The target is a phage XkdN-like protein, and the sequence used here may be a single domain of it. The binder is a nanobody of 113 residues. All structures are computed models, and every comparison of binding rests on a model's interface score, not on a laboratory measurement.

Target sequence: MNMVDRLLKADVVNKLAERPEKKVKMERLSKLFGFDFIITLRAIDPERYADIQKMAVDFTNGSADNIDIYQMQTQTLLAGIADPDLKNKDLLEKFGAVLPGDIIRKLFLAGEIADLTAQITELNGYTTQEKADKAVKN
Starting nanobody: QVQLQESGGGLVQAGGSLRLSCAASGNIFRIDAFGWYRQAPGKEREFVAAITSGGSTKYADSVKGRFTISRDNAKNTVYLQMNSLKPEDTAVYYCASFSKGYWGQGTQVTVSS

This is the structural model for those sequences.
């Protein structure tokens, strides 16, 4: 059976639709709230990820401190955090957030935002050197 | 983590050209977006140019038609070709990774009249 026959035969479409996920325990928030604060990160659909980059680049005005980087980081988190649902209306109201992006800055420190964004980006790419090192048994 | 190293700065006369390079380490270069920013003494840092992973670009109005951002995925390097340089382009130029929020150390560009 050749490769084409194998692709036509199996549940390939459903398996390809599954996107990599990763659970991350947020240490600071866990201690603050008194329970394990675990975020599920999920790889972003490639077309949506490209749109996020283009929008961040297109909205650059040329004078503000890191505003385009913040926009990319914020949109990446909104798209790549599968749990909790940061677009939940009750949650937005509780945090006094007008836009879902407001909740990102209210909930996470700048270092946490950068770390989470990097991890979502890694899920969208292939293994990093760090992941490759951890995957090697010896 | 990903490190960014700028190079290619220097002293050049007005009307001249320079090519800046930004070497990135790590294996997510191909899916990241990058930007060039600059800061002159006593001024705020300002946007110069950006490029997406797909190759879409944007430029500040002050550099359109004179500067070109590009990327070489085989070398994990972002470039800024600067033509028709003016004294107003004198600044430290910084490369940035959009996904990681890291900045390079900067490279000085000085354009003499």
């Amino acid at each position: 059976m050749n490769m084409v026959d194998r692709l036509l035969k199996a549940d390939v479409v459903n398996k390809l639709a599954e996107r990599p996920e990763k659970k991350v325990k947020m240490e600071r928030l866990s201690k603050l709230f008194g329970f394990d604060f675990i975020i599920t990160l999920r790889a972003i659909d490639p077309e949506r990820y490209a749109d996020i980059q283009k929008m961040a680049v297109d909205f650059t005005n040329g004078s503000a401190d890191n505003i385009d980087i913040y926009q990319m980081q914020t949109q990446t988190l909104l798209a790549g955090i599968a749990d909790p649902d940061l677009k939940n209306k009750d949650l937005l109201e509780k945090f006094g957030a007008v836009l879902p992006g407001d909740i990102i800055r209210k909930l996470f420190l700048a270092g946490e935002i950068a770390d989470l964004t990097a991890q979502i980006t890694e899920l969208n790419g292939y293994t990093t050197q760090e992941k490759a090192d951890k995957a090697v048994k010896n | 983590q990903v490190q960014l190293q700028e190079s290619g700065g220097g002293l050049v006369q007005a009307g001249g050209s320079l090519r800046l390079s930004c070497a990135a380490s790590g294996n997510i270069f191909r899916i990241d977006a990058f930007g060039w920013y600059r800061q002159a003494p006593g001024k705020e840092r300002e946007f110069v140019a950006a490029i997406t992973s797909g190759g879409s670009t944007k430029y500040a109005d002050s550099v359109k038609g004179r500067f070109t951002i590009s990327r070489d995925n085989a070398k994990n390097t972002v470039y800024l070709q600067m033509n028709s340089l003016k004294p107003e382009d004198t600044a430290v130029y910084y490369c940035a990774s959009f996904s990681k929020g890291y900045w390079g150390q900067g490279t000085q560009v000085t354009v003499s009249s």

Residues are numbered sequentially along each chain, not by an antibody scheme. The starting design has no reliably predicted placement on the target, so its contacts cannot be described. It serves as the first current lead.

The first design combines I31Y in CDR1, S53T in CDR2 and S99L in CDR3. It scores below the current lead, which stays unchanged. Neither the old side chains nor the new ones have a dependable modelled position, so the contacts cannot explain the result. In chemical terms, the swaps add an aromatic ring at 31, a methyl group at 53 and a greasy side chain at 99.

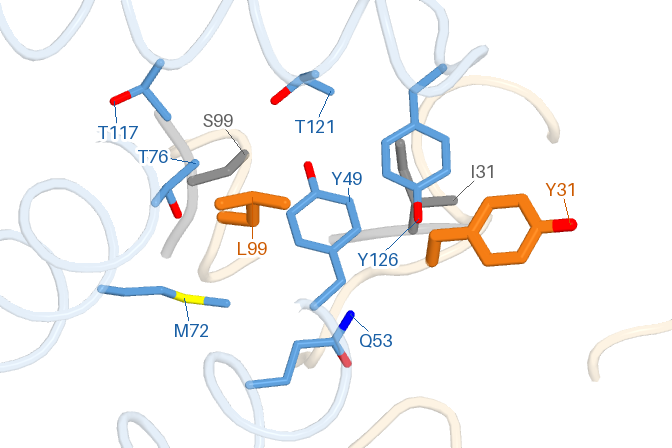
I31Y and S99L near the target's Tyr49, Gln53, Met72 and Thr117, with the old side chains in gray, the new ones in orange and the target's residues in blue. These views use one predicted model apiece and draw its polar contacts as dashes; the text counts only contacts that most of the models share.

The next design joins I31Y and S99L with A50M, in CDR2. It is a far better predicted binder and becomes the current lead. The model now shows a defined interface. Tyr31 lies against the target's Pro46, Tyr49, Thr121 and Asn124, and its backbone hydrogen-bonds to Gln53. Met50 sits against Val57 and Ile67, while Leu99 meets Tyr49, Met72 and Thr117. Larger, less polar side chains probably suit this surface, but the three arrive together, so none can be credited alone.

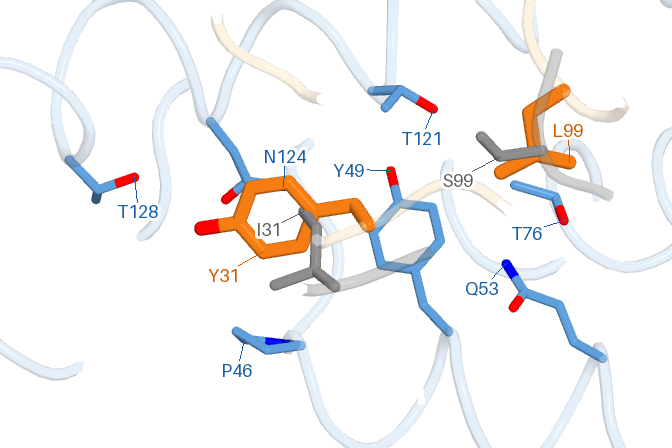
I31Y and S99L beside the target's Pro46, Tyr49, Gln53, Thr121 and Asn124.

From this lead, a design takes I28M in CDR1 with T52S and S56G in CDR2. It scores far below the current lead and is not carried forward. In the lead, the binder's Ile28 rests on the target's Thr121 and Glu122, Thr52 contacts Gln53, and Ser56 only grazes Lys54. The variant has no dependable placement, so the fate of these contacts is unknown. Trimming both 52 and 56 may weaken the CDR2 contact, though the swaps cannot be separated.

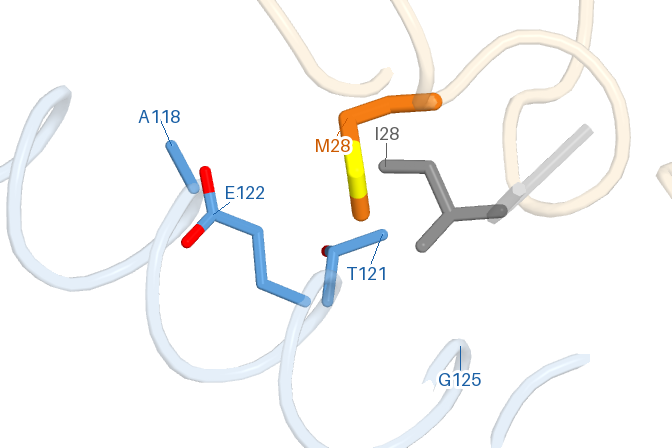
I28M near the target's Ala118, Thr121, Glu122 and Gly125.

I28K and D32Q in CDR1 are now combined with Y59S in CDR2. This is a far poorer predicted binder, and the current lead stands. Ile28 contacts the target's Thr121 and Glu122, whereas Asp32 and Tyr59 make only marginal contact with Gln53 and Ala64. A lysine near Glu122 might look favorable by charge, yet the group as a whole loses its reliable placement. The contacts do not show which swap is responsible.

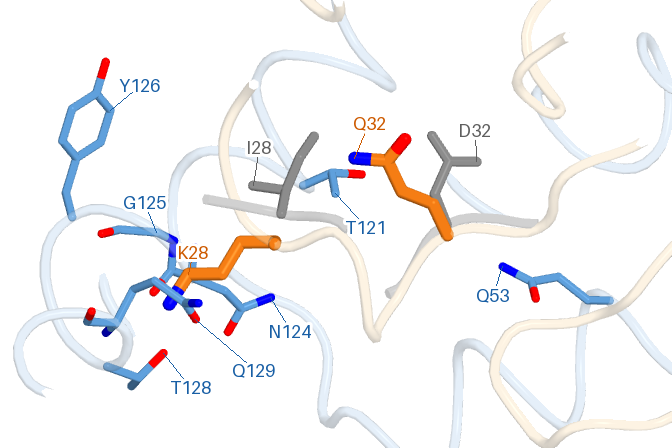
I28K and D32Q, laid onto the earlier design's pose, near the target's Gln53, Thr121, Asn124 and Gly125.

K58L, in CDR2, is tested alone. It is a better predicted binder and becomes the current lead. Lys58 touches the target's Val57, Ala64 and Ile67, and its side chain hydrogen-bonds to the backbone of Ser63. Leu58 gives up that bond and lies against Thr60, Gly62, Ala64 and Ile67. Elsewhere, the binder's Phe98 loses its contact with Ile67. Leucine likely fits better because it has no charge to bury beside nonpolar Ala64 and Ile67.

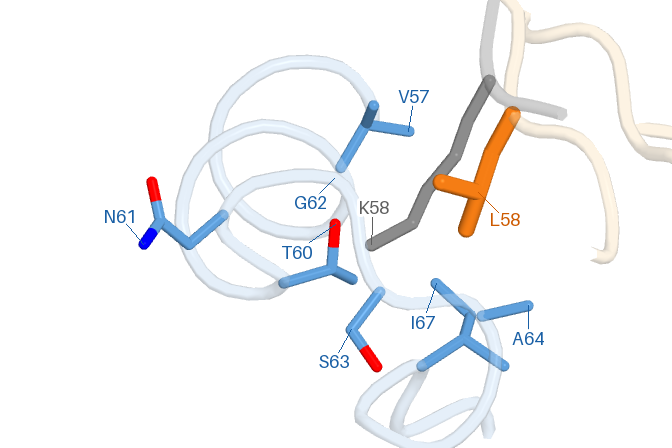
K58L among the target's Val57, Thr60, Gly62, Ser63, Ala64 and Ile67.

With Leu58 in place, the following design brings D32N, T52D and S53T. It scores far below the current lead, which is kept. In the lead, Ser53 hydrogen-bonds to the target's Gln53 through both its backbone and its side chain, Thr52 also contacts Gln53, and Asp32 lies at its edge. None of this is reliably placed in the variant. Threonine keeps the hydroxyl at 53 but adds bulk, while aspartate puts a charge at 52; either could disturb the contact with Gln53.

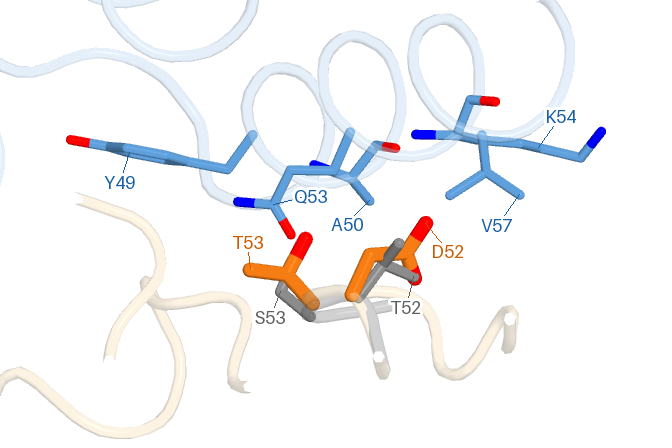
S53T and T52D, laid onto the earlier design's pose, near the target's Ala50, Gln53, Lys54 and Val57.

Another design carries I28V and D32S in CDR1 and S56F in CDR2. It is a far poorer predicted binder, so the current lead does not change. Ile28 covers the target's Thr121 and Glu122, while Asp32 and Ser56 make only slight contact with Gln53 and Lys54. The phenylalanine is much larger than the serine it replaces and may not fit at the edge of the site, but the grouped swaps leave this open.

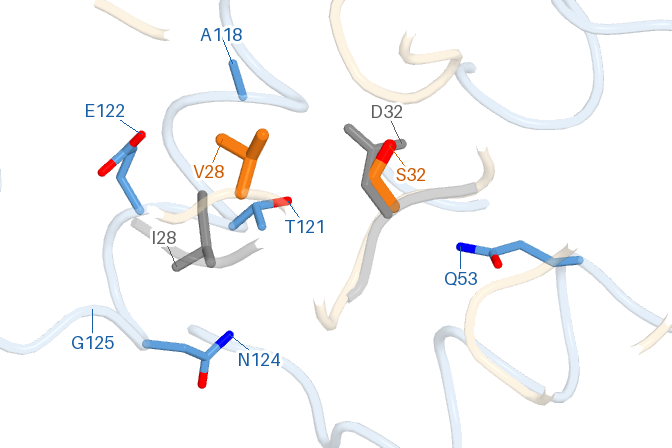
I28V and D32S, laid onto the earlier design's pose, near the target's Gln53, Thr121, Glu122 and Asn124.

S53A, in CDR2, is made on its own. The design scores far below the current lead and is set aside. Ser53 bonds to the target's Gln53 through its backbone and its side chain. Alanine has no hydroxyl, so the side-chain bond cannot form, and the variant has no dependable placement. The loss of that one polar group is the likely reason.

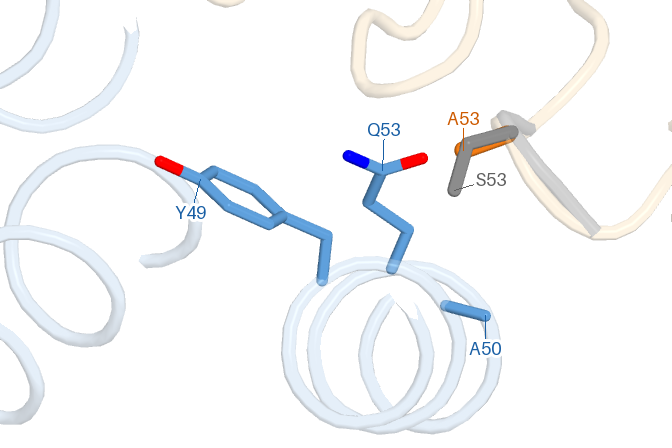
S53A, laid onto the earlier design's pose, beside the target's Tyr49, Ala50 and Gln53.

Y31Q, in CDR1, is also a single swap. It makes a far poorer predicted binder, and Tyr31 stays in the current lead. That tyrosine reaches the target's Pro46, Tyr49, Thr121 and Asn124, with a backbone hydrogen bond to Gln53. Glutamine is polar and lacks the ring, so it probably cannot cover Pro46 and Tyr49 as well. The variant's own contacts are not reliably modelled.

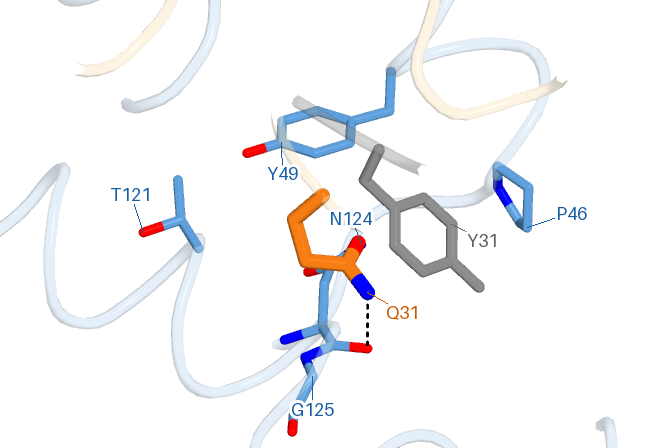
Y31Q near the target's Pro46, Tyr49, Thr121 and Asn124.

In CDR3, L99N is tried alone. The design scores far below the current lead, which is retained. Leu99 nestles among the target's Tyr49, Gln73, Thr76 and Thr117. Asparagine is similar in size but polar, and likely gains less from burial there. No trustworthy contacts can be given for it.

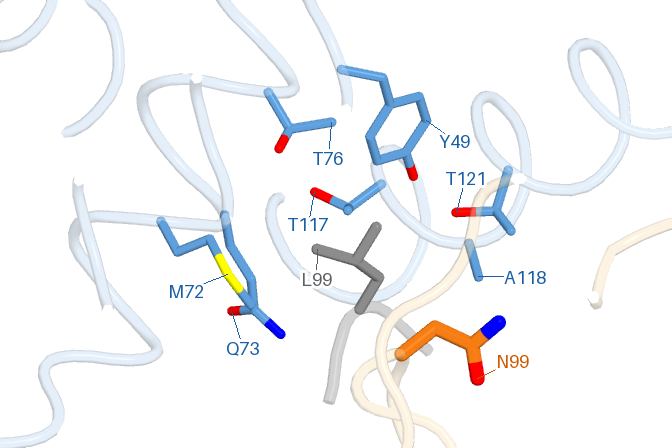
L99N near the target's Tyr49, Gln73, Thr76 and Thr117.

R30F and Y31F in CDR1 are paired with T52Y in CDR2. Together they give a far poorer predicted binder, and the current lead holds. Arg30 has only a light contact with the target's Pro46, Tyr31 makes the broad contact already described, and Thr52 touches Gln53. Phenylalanine keeps the ring at 31, so loss of aromaticity there cannot be the cause. The much larger tyrosine at 52 may crowd Gln53, but no swap is isolated.

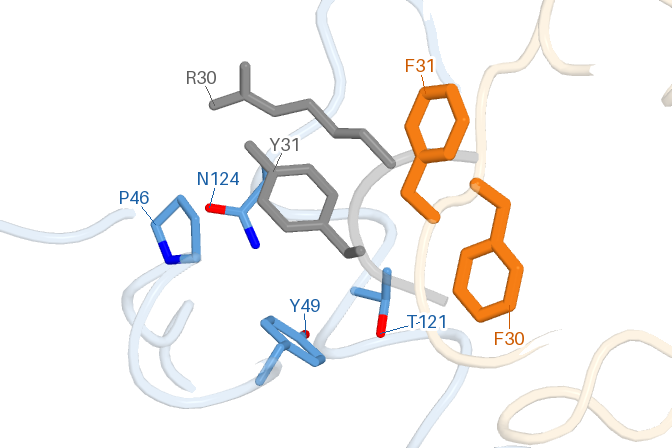
Y31F and R30F, laid onto the earlier design's pose, beside the target's Pro46, Tyr49, Thr121 and Asn124.

F98L, in CDR3, is a lone swap. It is a better predicted binder and becomes the current lead. Phe98 touches the target's Ile69 and Met72; Leu98 keeps Ile69, along with the backbone hydrogen bond to Gln73. Nearby, the binder's Lys100 gains contact and a hydrogen bond with Thr121, while Ile28 loses Thr121 and Glu122 and Leu99 loses Tyr49. The smaller side chain may let the loop settle differently, with the gain at Lys100 outweighing the losses.

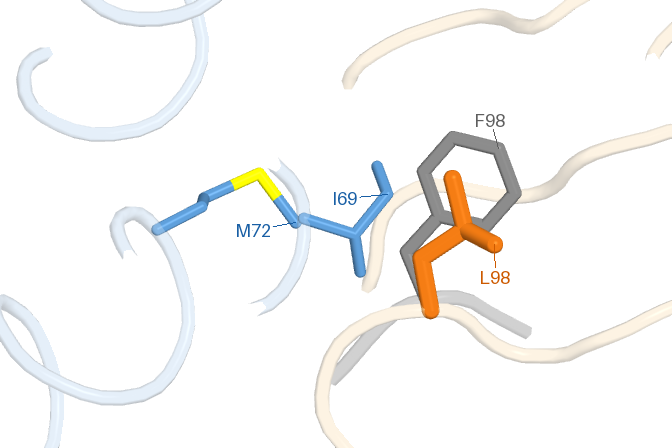
F98L beside the target's Ile69 and Met72.

A33D changes one CDR1 residue. The design scores far below the current lead and is not adopted. Ala33 sits against the target's Gln53. Aspartate is larger and negatively charged, which probably suits this close contact poorly, and the variant has no dependable placement.

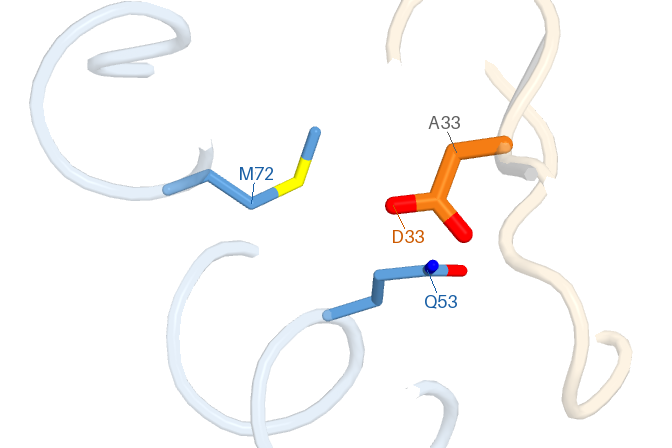
A33D, laid onto the earlier design's pose, near the target's Gln53 and Met72.

At position 58 in CDR2, L58W is tested by itself. It is a poorer predicted binder, so Leu58 remains in the current lead. Trp58 contacts the target's Lys54, Val57, Phe59 and Ala64, giving up Thr60, Gly62 and Ile67. The binder's Phe47 gains Asp65 and Ile67, and Met50 gains Gln53. However, Lys64 loses its hydrogen bond to the backbone of Gly62, and Leu98 loses its backbone bond to Gln73. The bulk of tryptophan may force these shifts, and the new contacts do not make up for the lost bonds.

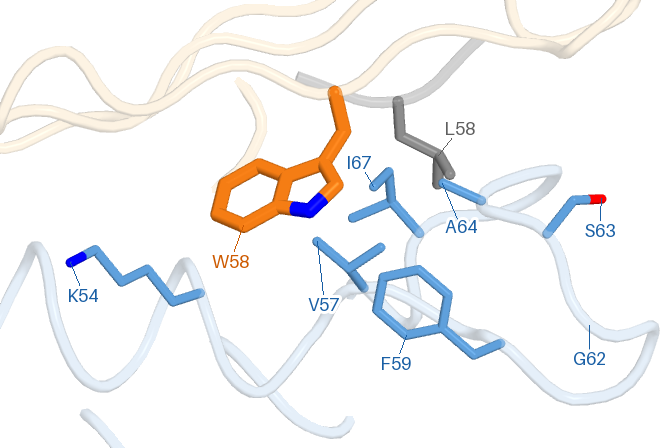
L58W near the target's Lys54, Val57, Phe59, Gly62, Ala64 and Ile67.

L98R, in CDR3, is a single swap in the current lead. It scores far below that lead and is rejected. Leu98 lies on the target's Ile69 and makes a backbone hydrogen bond to Gln73. Arginine brings length and positive charge to a nonpolar neighbor, a likely mismatch, and the variant has no reliable placement.

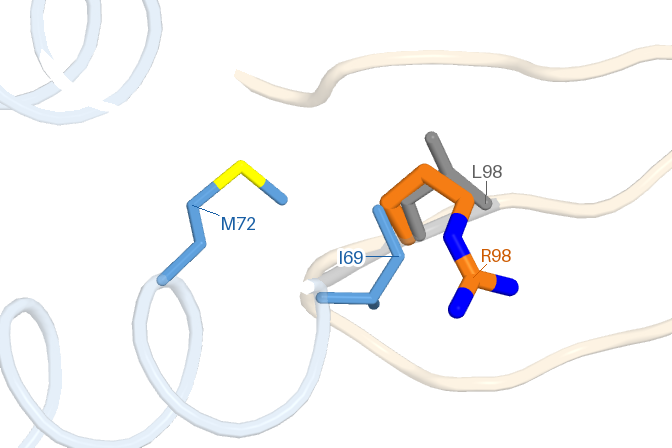
L98R, laid onto the earlier design's pose, near the target's Ile69 and Met72.

The best design overall is therefore the one that carries I31Y, A50M, K58L, F98L and S99L. It is a far better predicted binder than the starting nanobody, and its interface is modelled with confidence.

Final nanobody: QVQLQESGGGLVQAGGSLRLSCAASGNIFRYDAFGWYRQAPGKEREFVAMITSGGSTLYADSVKGRFTISRDNAKNTVYLQMNSLKPEDTAVYYCASLLKGYWGQGTQVTVSS

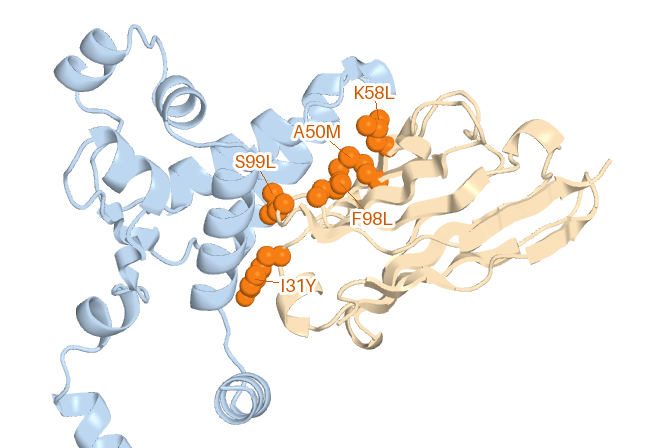
The whole final complex, with the target in pale blue, the binder in pale orange and the side chains that differ from the start as orange spheres.

The predictions favor a binder that sets all three CDRs against a largely helical site centered on the target's Gln53. Position 31 wants a tyrosine over Pro46 and Tyr49: glutamine fares far worse, while phenylalanine is tried only alongside other swaps. Position 53 wants serine for its bonds to Gln53; alanine fails alone, and threonine appears only in groups that score lower. Position 33 should stay small and uncharged. Leucine is the best residue tried at 58, ahead of lysine and tryptophan, and at 98, ahead of phenylalanine and arginine. Position 99 also favors leucine over asparagine, near Met72 and Thr117. Methionine at 50 reaches Val57 and Ile67, but its own share is untested. Keeping Thr52 is prudent, though its replacements are never isolated, and the same doubt covers 28, 30, 32, 56 and 59. What to avoid is charge at 33 or 98, polar replacements at 31 and 99, and excess bulk at 58.